Q: What is the target?

A: It is an FeS-binding protein from Planctomycetota, possibly just one domain of it. The binder is a nanobody.

Q: Here is the target sequence: MSPRKFFCTFPQERISEPIISHTLGEKFGVVPNIRAASIDDAVALVAVEIEGDPEQIEKAVAYLVEKGVKVEEMAADGENPSA

And here is the starting nanobody: QVQLVESGGGLVQAGGSLRLSCAASGSIANAKLLGWYRQAPGKQRELVAVILMRRQREYADSVEGRSTISSDNAKNTVYLQLSSLKPEDTAVYYCNARFLDESDGWRFYKYWGQGTQVTVSS

This is the structural model for those sequences.
Amino acid sequence: MSPRKFFCTFPQERISEPIISHTLGEKFGVVPNIRAASIDDAVALVAVEIEGDPEQIEKAVAYLVEKGVKVEEMAADGENPSA
Amino acid sequence: QVQLVESGGGLVQAGGSLRLSCAASGSIANAKLLGWYRQAPGKQRELVAVILMRRQREYADSVEGRSTISSDNAKNTVYLQLSSLKPEDTAVYYCNARFLDESDGWRFYKYWGQGTQVTVSS
């Protein structure tokens, strides 16, 4: 099953917490893979792929939203326009 | 490549107001972050205000209640309104835009302007 892709915006109070790197796997058994990040003292922008059971991915996203993370699901791989 | 050019800085007395503008050479509609940062002499650059996805706005505590960030996507311009200015607001103010490019592996791009000086006299 293809990984689902998300764009996440972490507020300042959540930047130091290892939510993606630890908690999602431990709580939901999903496998997050951080693809890109842009981080400073005030905000973290993170593009992540999450693999796992579809229901657990939805629970993981709901958990992120509960923690104040803004989450947007991104388009799947292969959606490039033809030349 | 996006170029950012700030304007609107200057000398102002404490208690006064300024509106800073940041004109972008390309579209800002898809930016993941549009922001204003500032750097005073001898200090690290710090966040002042940002617009995030879904038009969420965040402000540093030091300017909360005295600043407003906004954007006009049709004009590709970001604004920062500062009021009740204090000598501590003296700094070079920089515009920042961040984009996510998904087309060839995911990559963030950051663009910074050259800055505009704000000087607040007591």

Where do they meet?

A: Mostly on the target's strands, where Phe7, Leu45 and Ala47 offer a nonpolar surface, with Met74 in a loop nearby and Ser38 and Asp40 providing polar partners. Numbering runs sequentially along each chain, without an antibody scheme. All structures and binding outcomes here are computer predictions, not measurements. Each mutant of the nanobody is compared with the template, the best design so far.

Q: What does p.Arg55His do in CDR2?

A: It is predicted to be neutral, so the template stays. Neither arginine nor histidine keeps steady contact with the target, which probably makes the swap easy to tolerate.

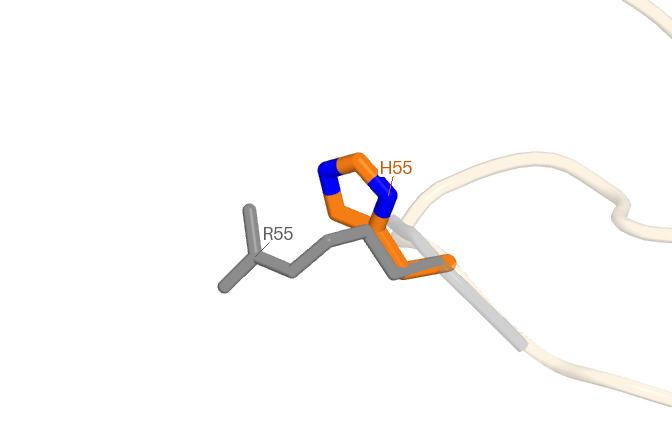
p.Arg55His, with the old binder overlaid on the new pose and no target residue near enough to draw; close-ups show old side chains in gray, new in orange and target residues in blue. Only one of the repeated predictions is pictured each time, with dashes for its possible hydrogen bonds; the discussion ignores those that don't recur across predictions.

Q: And p.Phe108Val, in CDR3?

A: This mutant is predicted to bind more weakly and is dropped. The phenylalanine lies across the target's Phe7, Ala36, Ala37, Ser38 and Leu45, whereas valine reaches only Ser38. The binder's Trp106 also loses the target's Val48 and Glu49. A small branched side chain seems unable to cover this patch.

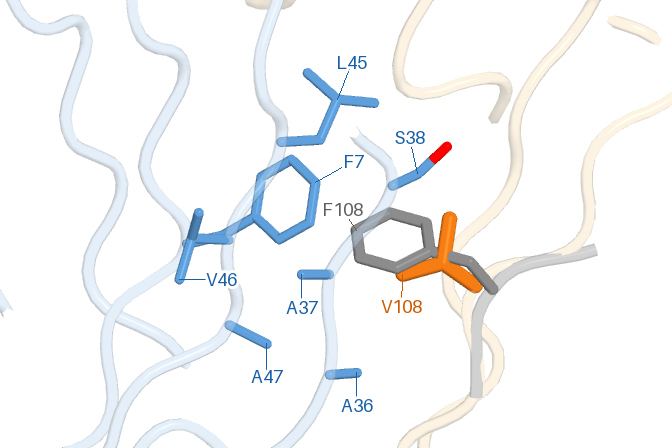
p.Phe108Val with target Phe7, Ala36, Ala37, Ser38 and Leu45.

Q: How does p.Leu100Gln fare in the same loop?

A: It gives a predicted loss and is not kept. Leucine rests against the target's Ala47 and Met74, but glutamine only grazes them, and the binder's Glu102 and Trp106 lose Met74 too. A polar amide is probably a poor match for these nonpolar neighbors.

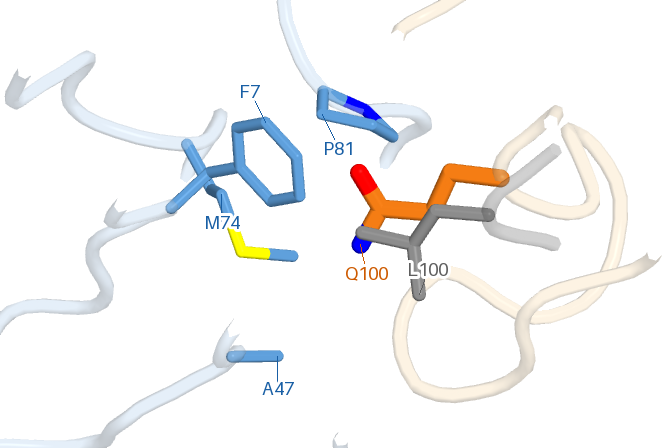
p.Leu100Gln with target Phe7, Ala47, Met74 and Pro81.

Q: What about p.Gln56Arg in CDR2, with p.Arg107Lys and p.Phe108Tyr in CDR3?

A: The combination is predicted to be deleterious, leaving the template unchanged. Binder residue 56 still meets the target's Lys70, and 107 still just brushes its Ala36. Tyrosine keeps the phenylalanine's contacts except target Phe7. The added hydroxyl may fit badly, or arginine may be unfavorable beside a lysine, but the effects cannot be separated.

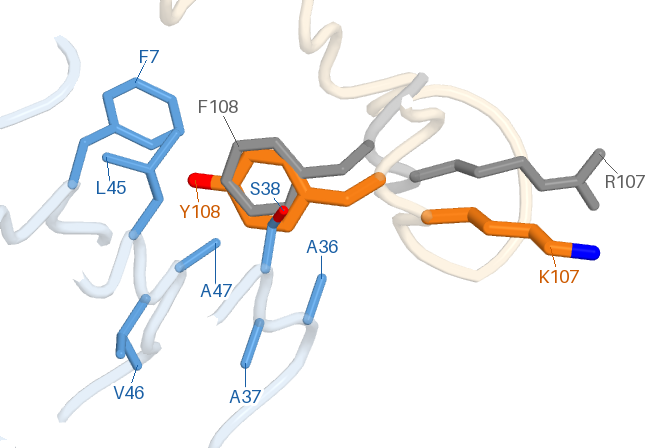
p.Phe108Tyr and p.Arg107Lys with target Phe7, Ala36, Ser38 and Leu45.

Q: What happens with p.Met53Gln in CDR2?

A: Predicted binding is about the same, and methionine stays. It touches the target's Phe7, Lys70, Val71 and Glu72, while glutamine keeps only Phe7. The other contacts apparently add little.

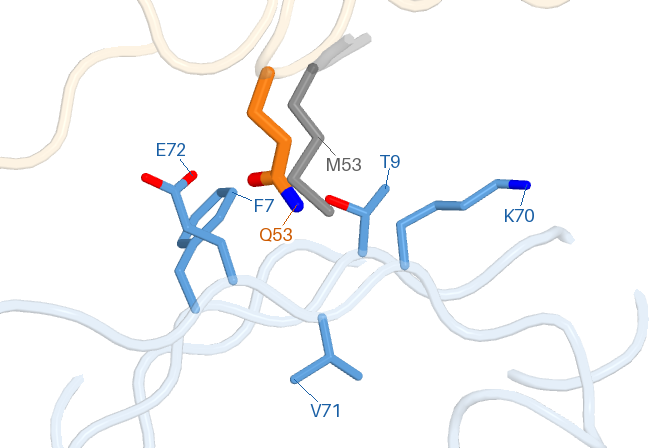
p.Met53Gln with target Phe7, Lys70, Val71 and Glu72.

Q: And p.Arg98Trp, at the base of CDR3?

A: That brings a large predicted loss and is discarded. Arginine forms a salt bridge with the target's Asp40, hydrogen bonds to Ser38 and leans on Leu45. The mutant cannot be placed reliably, so its contacts are unknown. Tryptophan is bulky and uncharged, and presumably cannot do the arginine's job.

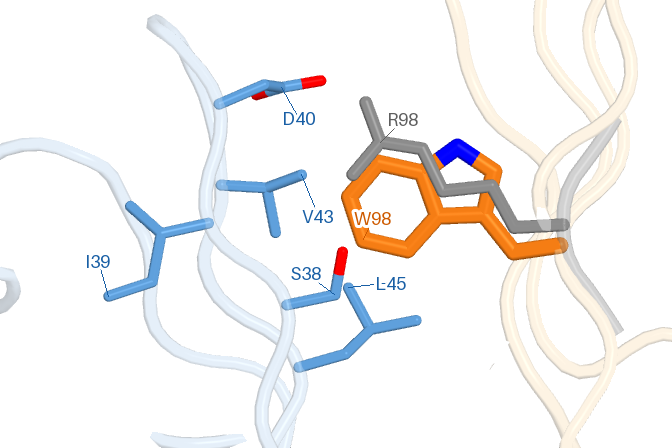
p.Arg98Trp with target Ser38, Asp40 and Leu45.

Q: What does p.Leu100Val do?

A: The mutant is predicted to bind more weakly, so leucine remains. Valine touches the target's Phe7 instead of Ala47 and Met74, and the binder's Trp106 loses target Val48 and Glu49. Being nonpolar is evidently not enough here, and reach probably matters too.

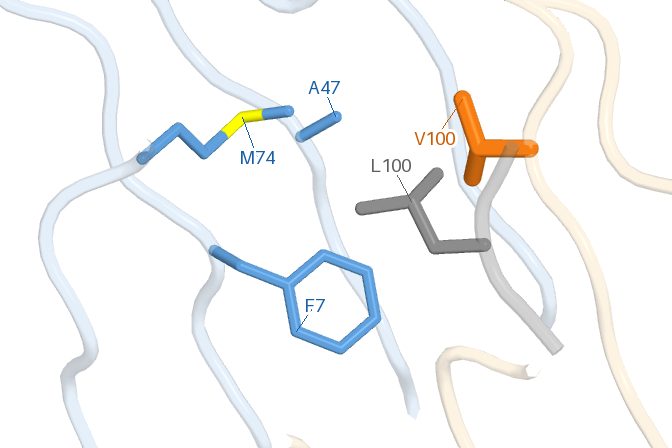
p.Leu100Val with target Phe7, Ala47 and Met74.

Q: How about p.Lys110Thr, late in CDR3?

A: It yields a predicted gain and becomes the template. Lysine skims the target's Ser38 and Ile39, and threonine skims only Ser38, so the contacts do not explain the result. A shorter, uncharged side chain may simply suit the edge of the site.

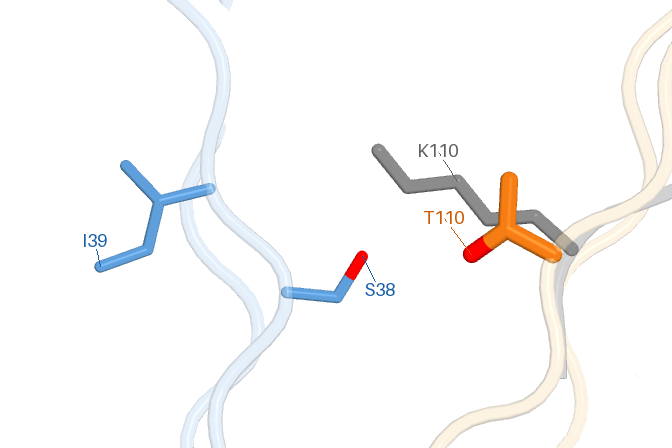
p.Lys110Thr with target Ser38 and Ile39.

Q: What comes of combining p.Arg55His and p.Gln56Tyr in CDR2 with p.Glu102Met in CDR3?

A: Together they are predicted to be beneficial, and all three enter the template. Binder residue 55 still has no steady partner, and 56 still lies against the target's Lys70. Methionine keeps the glutamate's contact with target Met74 while removing a negative charge close to target Asp77. Less repulsion is a plausible reason, though no mutation can be credited alone.

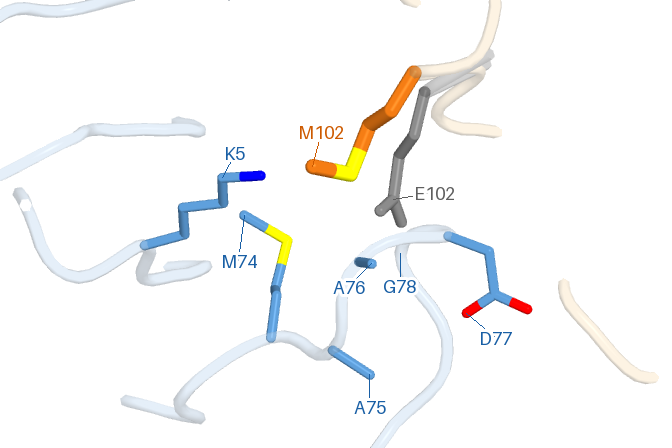
p.Glu102Met with target Lys5, Met74 and Asp77.

Q: And p.Arg54Lys and p.Tyr56Ile in CDR2, together with p.Phe108Pro?

A: This mutant is predicted to bind far more weakly and is set aside. Binder residue 54 still grazes the target's Asn80, and 56 still meets its Lys70. Proline, however, gives up the phenylalanine's broad packing and only brushes target Ala37 and Ser38, while the binder's Leu33 and Arg98 lose target Leu45. Given the valine result, the missing aromatic ring is the likeliest cause, though it is not isolated here.

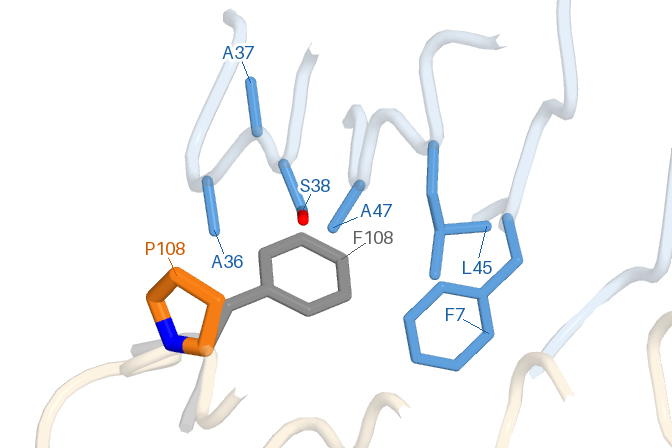
p.Phe108Pro with target Phe7, Ala37, Ser38 and Leu45.

Q: What does p.Arg54Leu do?

A: It is predicted to be neutral, so arginine is retained. Either side chain makes only glancing contact with the target's Asn80, suggesting that the charge matters little in this pose.

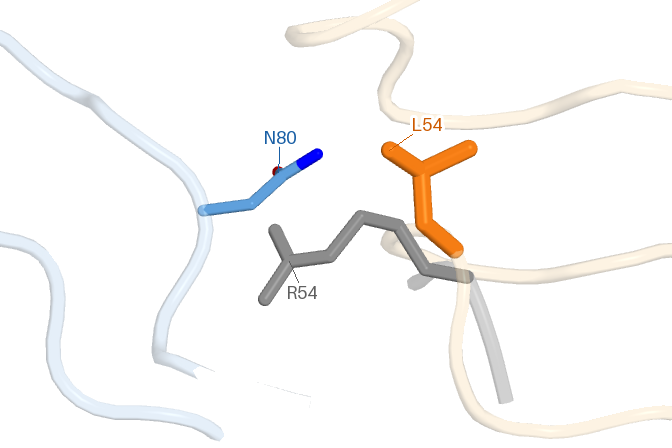
p.Arg54Leu with target Asn80.

Q: What if position 56 reverts, with p.Tyr56Gln?

A: There is no clear predicted change, and tyrosine stays. Both residues rest on the target's Lys70. New hydrogen bonds from the binder's Ala29, Asn30 and Ala31 to target Asn80 bring no evident benefit. Since p.Arg55His was also neutral alone, the earlier combined gain probably owes most to p.Glu102Met.

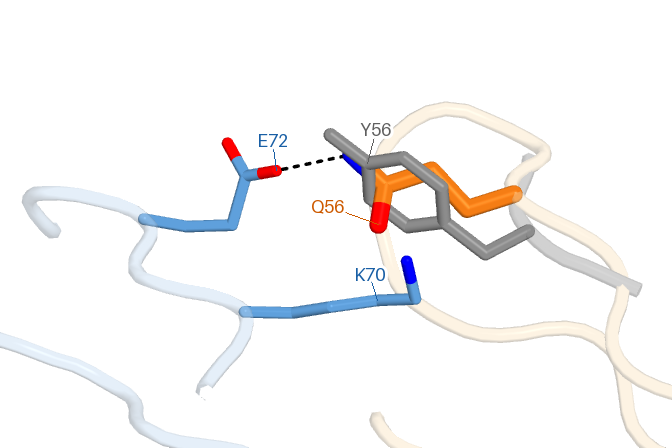
p.Tyr56Gln with target Lys70 and Glu72.

Q: How does p.Leu100Tyr compare?

A: It is predicted to be deleterious and is not adopted. Tyrosine keeps the target's Ala47 and Met74 and adds Phe7, but the binder's Met102 loses target Met74 and its Trp106 loses target Val48. The larger ring may displace its neighbors. With the glutamine and valine results, this suggests a space that favors leucine's size and nonpolar character.

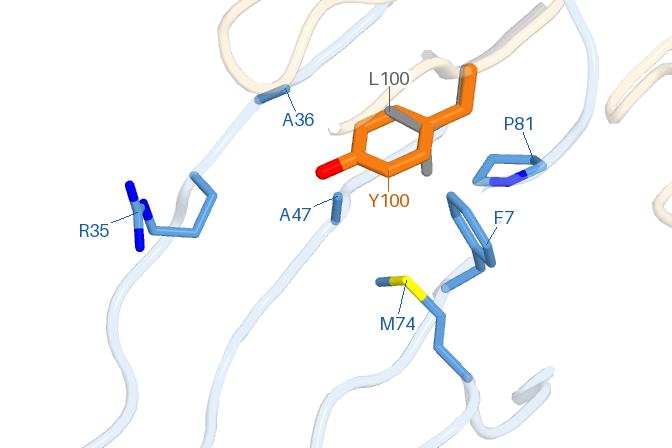
p.Leu100Tyr with target Phe7, Ala47 and Met74.

Q: What about p.Asn30Tyr in CDR1, with p.Tyr56Arg and p.Arg98Lys?

A: The result is a predicted loss, and none is carried forward. The binder's Tyr30 reaches target Glu79, where asparagine had no steady partner. Its Arg56 keeps target Lys70 and adds a salt bridge to Glu72, and its Lys98 preserves the arginine's contacts. Meanwhile, the framework's Tyr37 and Leu47 stop packing against target Asp40 and Ala42, respectively. The binder may shift unfavorably despite the added charge pairing, but the responsible mutation is unclear.

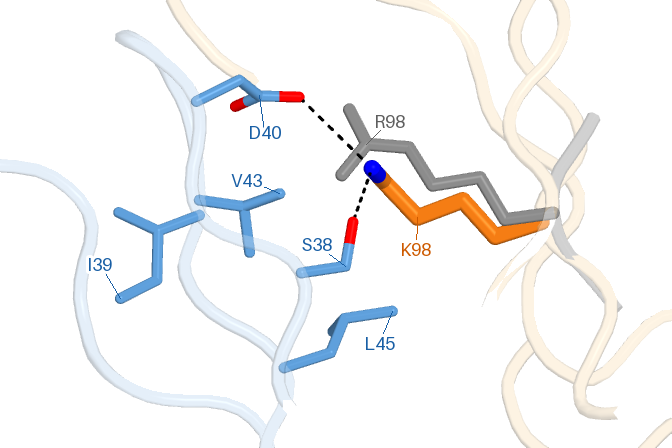
p.Arg98Lys with target Ser38, Asp40 and Leu45.

Q: And p.Leu33Pro in CDR1, with p.Arg98Phe and p.Leu100Met?

A: A large predicted loss follows, so the template stands. No dependable pose emerges. In the template, Leu33 touches target Leu45, Arg98 pairs with target Asp40, and Leu100 covers target Ala47 and Met74. Another aromatic at 98 echoes the tryptophan result, but proline could also distort the backbone, and methionine's part is unknown.

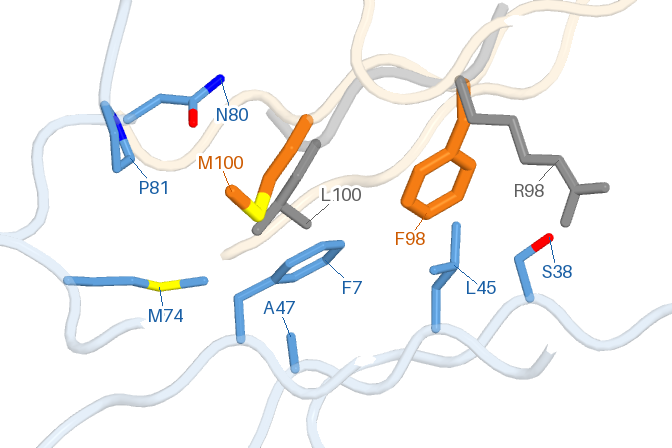
p.Leu100Met and p.Arg98Phe with target Ser38, Leu45, Ala47 and Met74.

Q: What does the charge reversal p.Lys32Glu do in CDR1?

A: It is predicted to be neutral and is not kept. Glutamate lies against the target's Phe7 as lysine does, despite bringing a like charge near target Glu72. That contact probably relies on the side chain's carbons more than its charge.

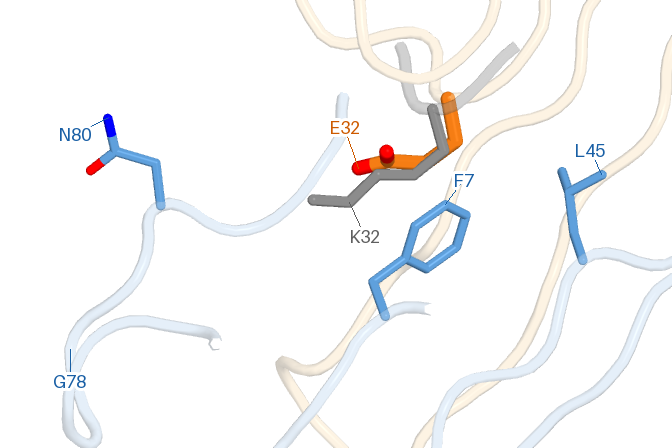
p.Lys32Glu with target Phe7, Leu45 and Asn80.

Q: How about p.Asn30His?

A: Predicted binding barely moves, and asparagine stays. Neither residue has a lasting contact with the target, so there seems little to gain or lose.

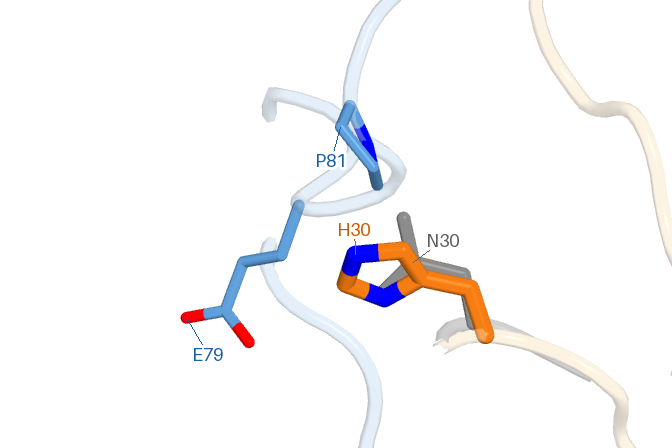
p.Asn30His with target Glu79 and Pro81.

Q: And p.Lys32Met?

A: The predicted effect is neutral, leaving lysine in place. Methionine also touches the target's Phe7, while the binder's Leu100 trades target Met74 for Phe7 and its Phe108 loses that ring. Positive, negative and uncharged side chains all appear acceptable at 32.

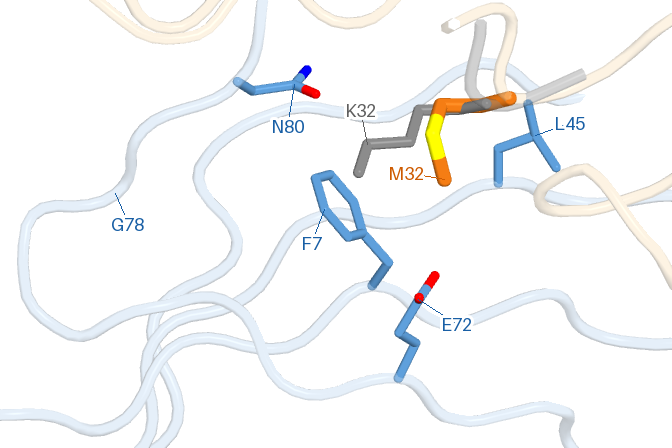
p.Lys32Met with target Phe7, Leu45 and Glu72.

Q: What happens with p.Met53Pro?

A: This mutant is predicted to bind more tightly and becomes the template. Proline keeps the target's Phe7 but exchanges Lys70 and Glu72 for Pro81 and Ser82 in the C-terminal tail. The binder's Ala29, Ala31 and Lys32 gain hydrogen bonds to target Ser82, Ala83 and Pro81, respectively. Glutamine shed the same old contacts without benefit, so the compact, rigid proline may help by letting the tail settle against the binder.

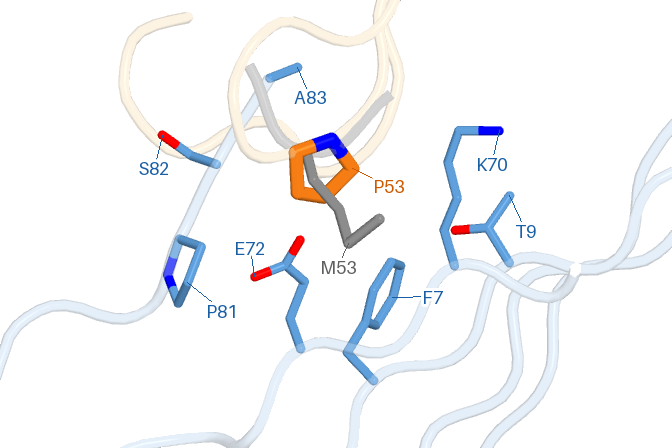
p.Met53Pro with target Phe7, Pro81, Ser82 and Ala83.

Q: Which design is best overall?

A: That mutant, which carries p.Met53Pro, p.Arg55His, p.Gln56Tyr, p.Glu102Met and p.Lys110Thr. It is predicted to bind far more tightly than the starting nanobody, with a confidently modelled interface. Its sequence is: QVQLVESGGGLVQAGGSLRLSCAASGSIANAKLLGWYRQAPGKQRELVAVILPRHYREYADSVEGRSTISSDNAKNTVYLQLSSLKPEDTAVYYCNARFLDMSDGWRFYTYWGQGTQVTVSS

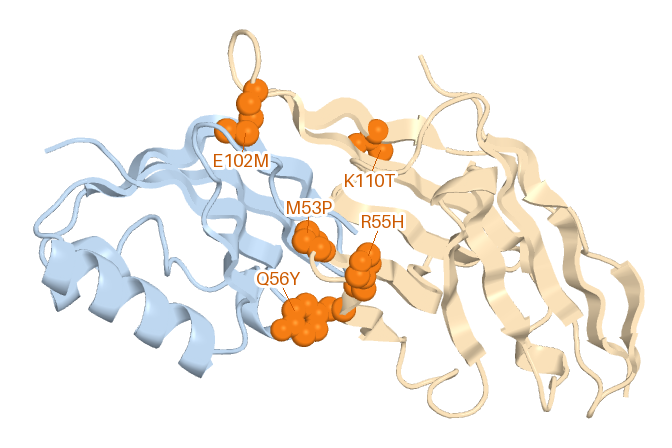
The final complex, with the target in pale blue, the binder in pale orange and side chains that differ from the start as orange spheres.

Q: So what does this target want from a binder?

A: The predictions favor a CDR3 that fits the strands closely: arginine at 98 for the target's Asp40 and Ser38, leucine at 100 for its Ala47 and Met74, and phenylalanine at 108 for the patch spanning its Phe7 and Leu45. The binder's Trp106 packs broadly and its Tyr37 hydrogen bonds to target Asp40, though neither is tested by mutation.

Around that core, they favor threonine at binder position 110, probably methionine over glutamate at 102, and proline at 53 against the target's tail. Binder positions 30, 32, 54, 55 and 56 tolerate the single swaps tried. The predictions argue against aromatics at 98, small side chains at 108, and polar, shorter or bulkier replacements at 100. Extra hydrogen bonds or salt bridges do not by themselves ensure a predicted gain, so the core packing is the first thing to preserve.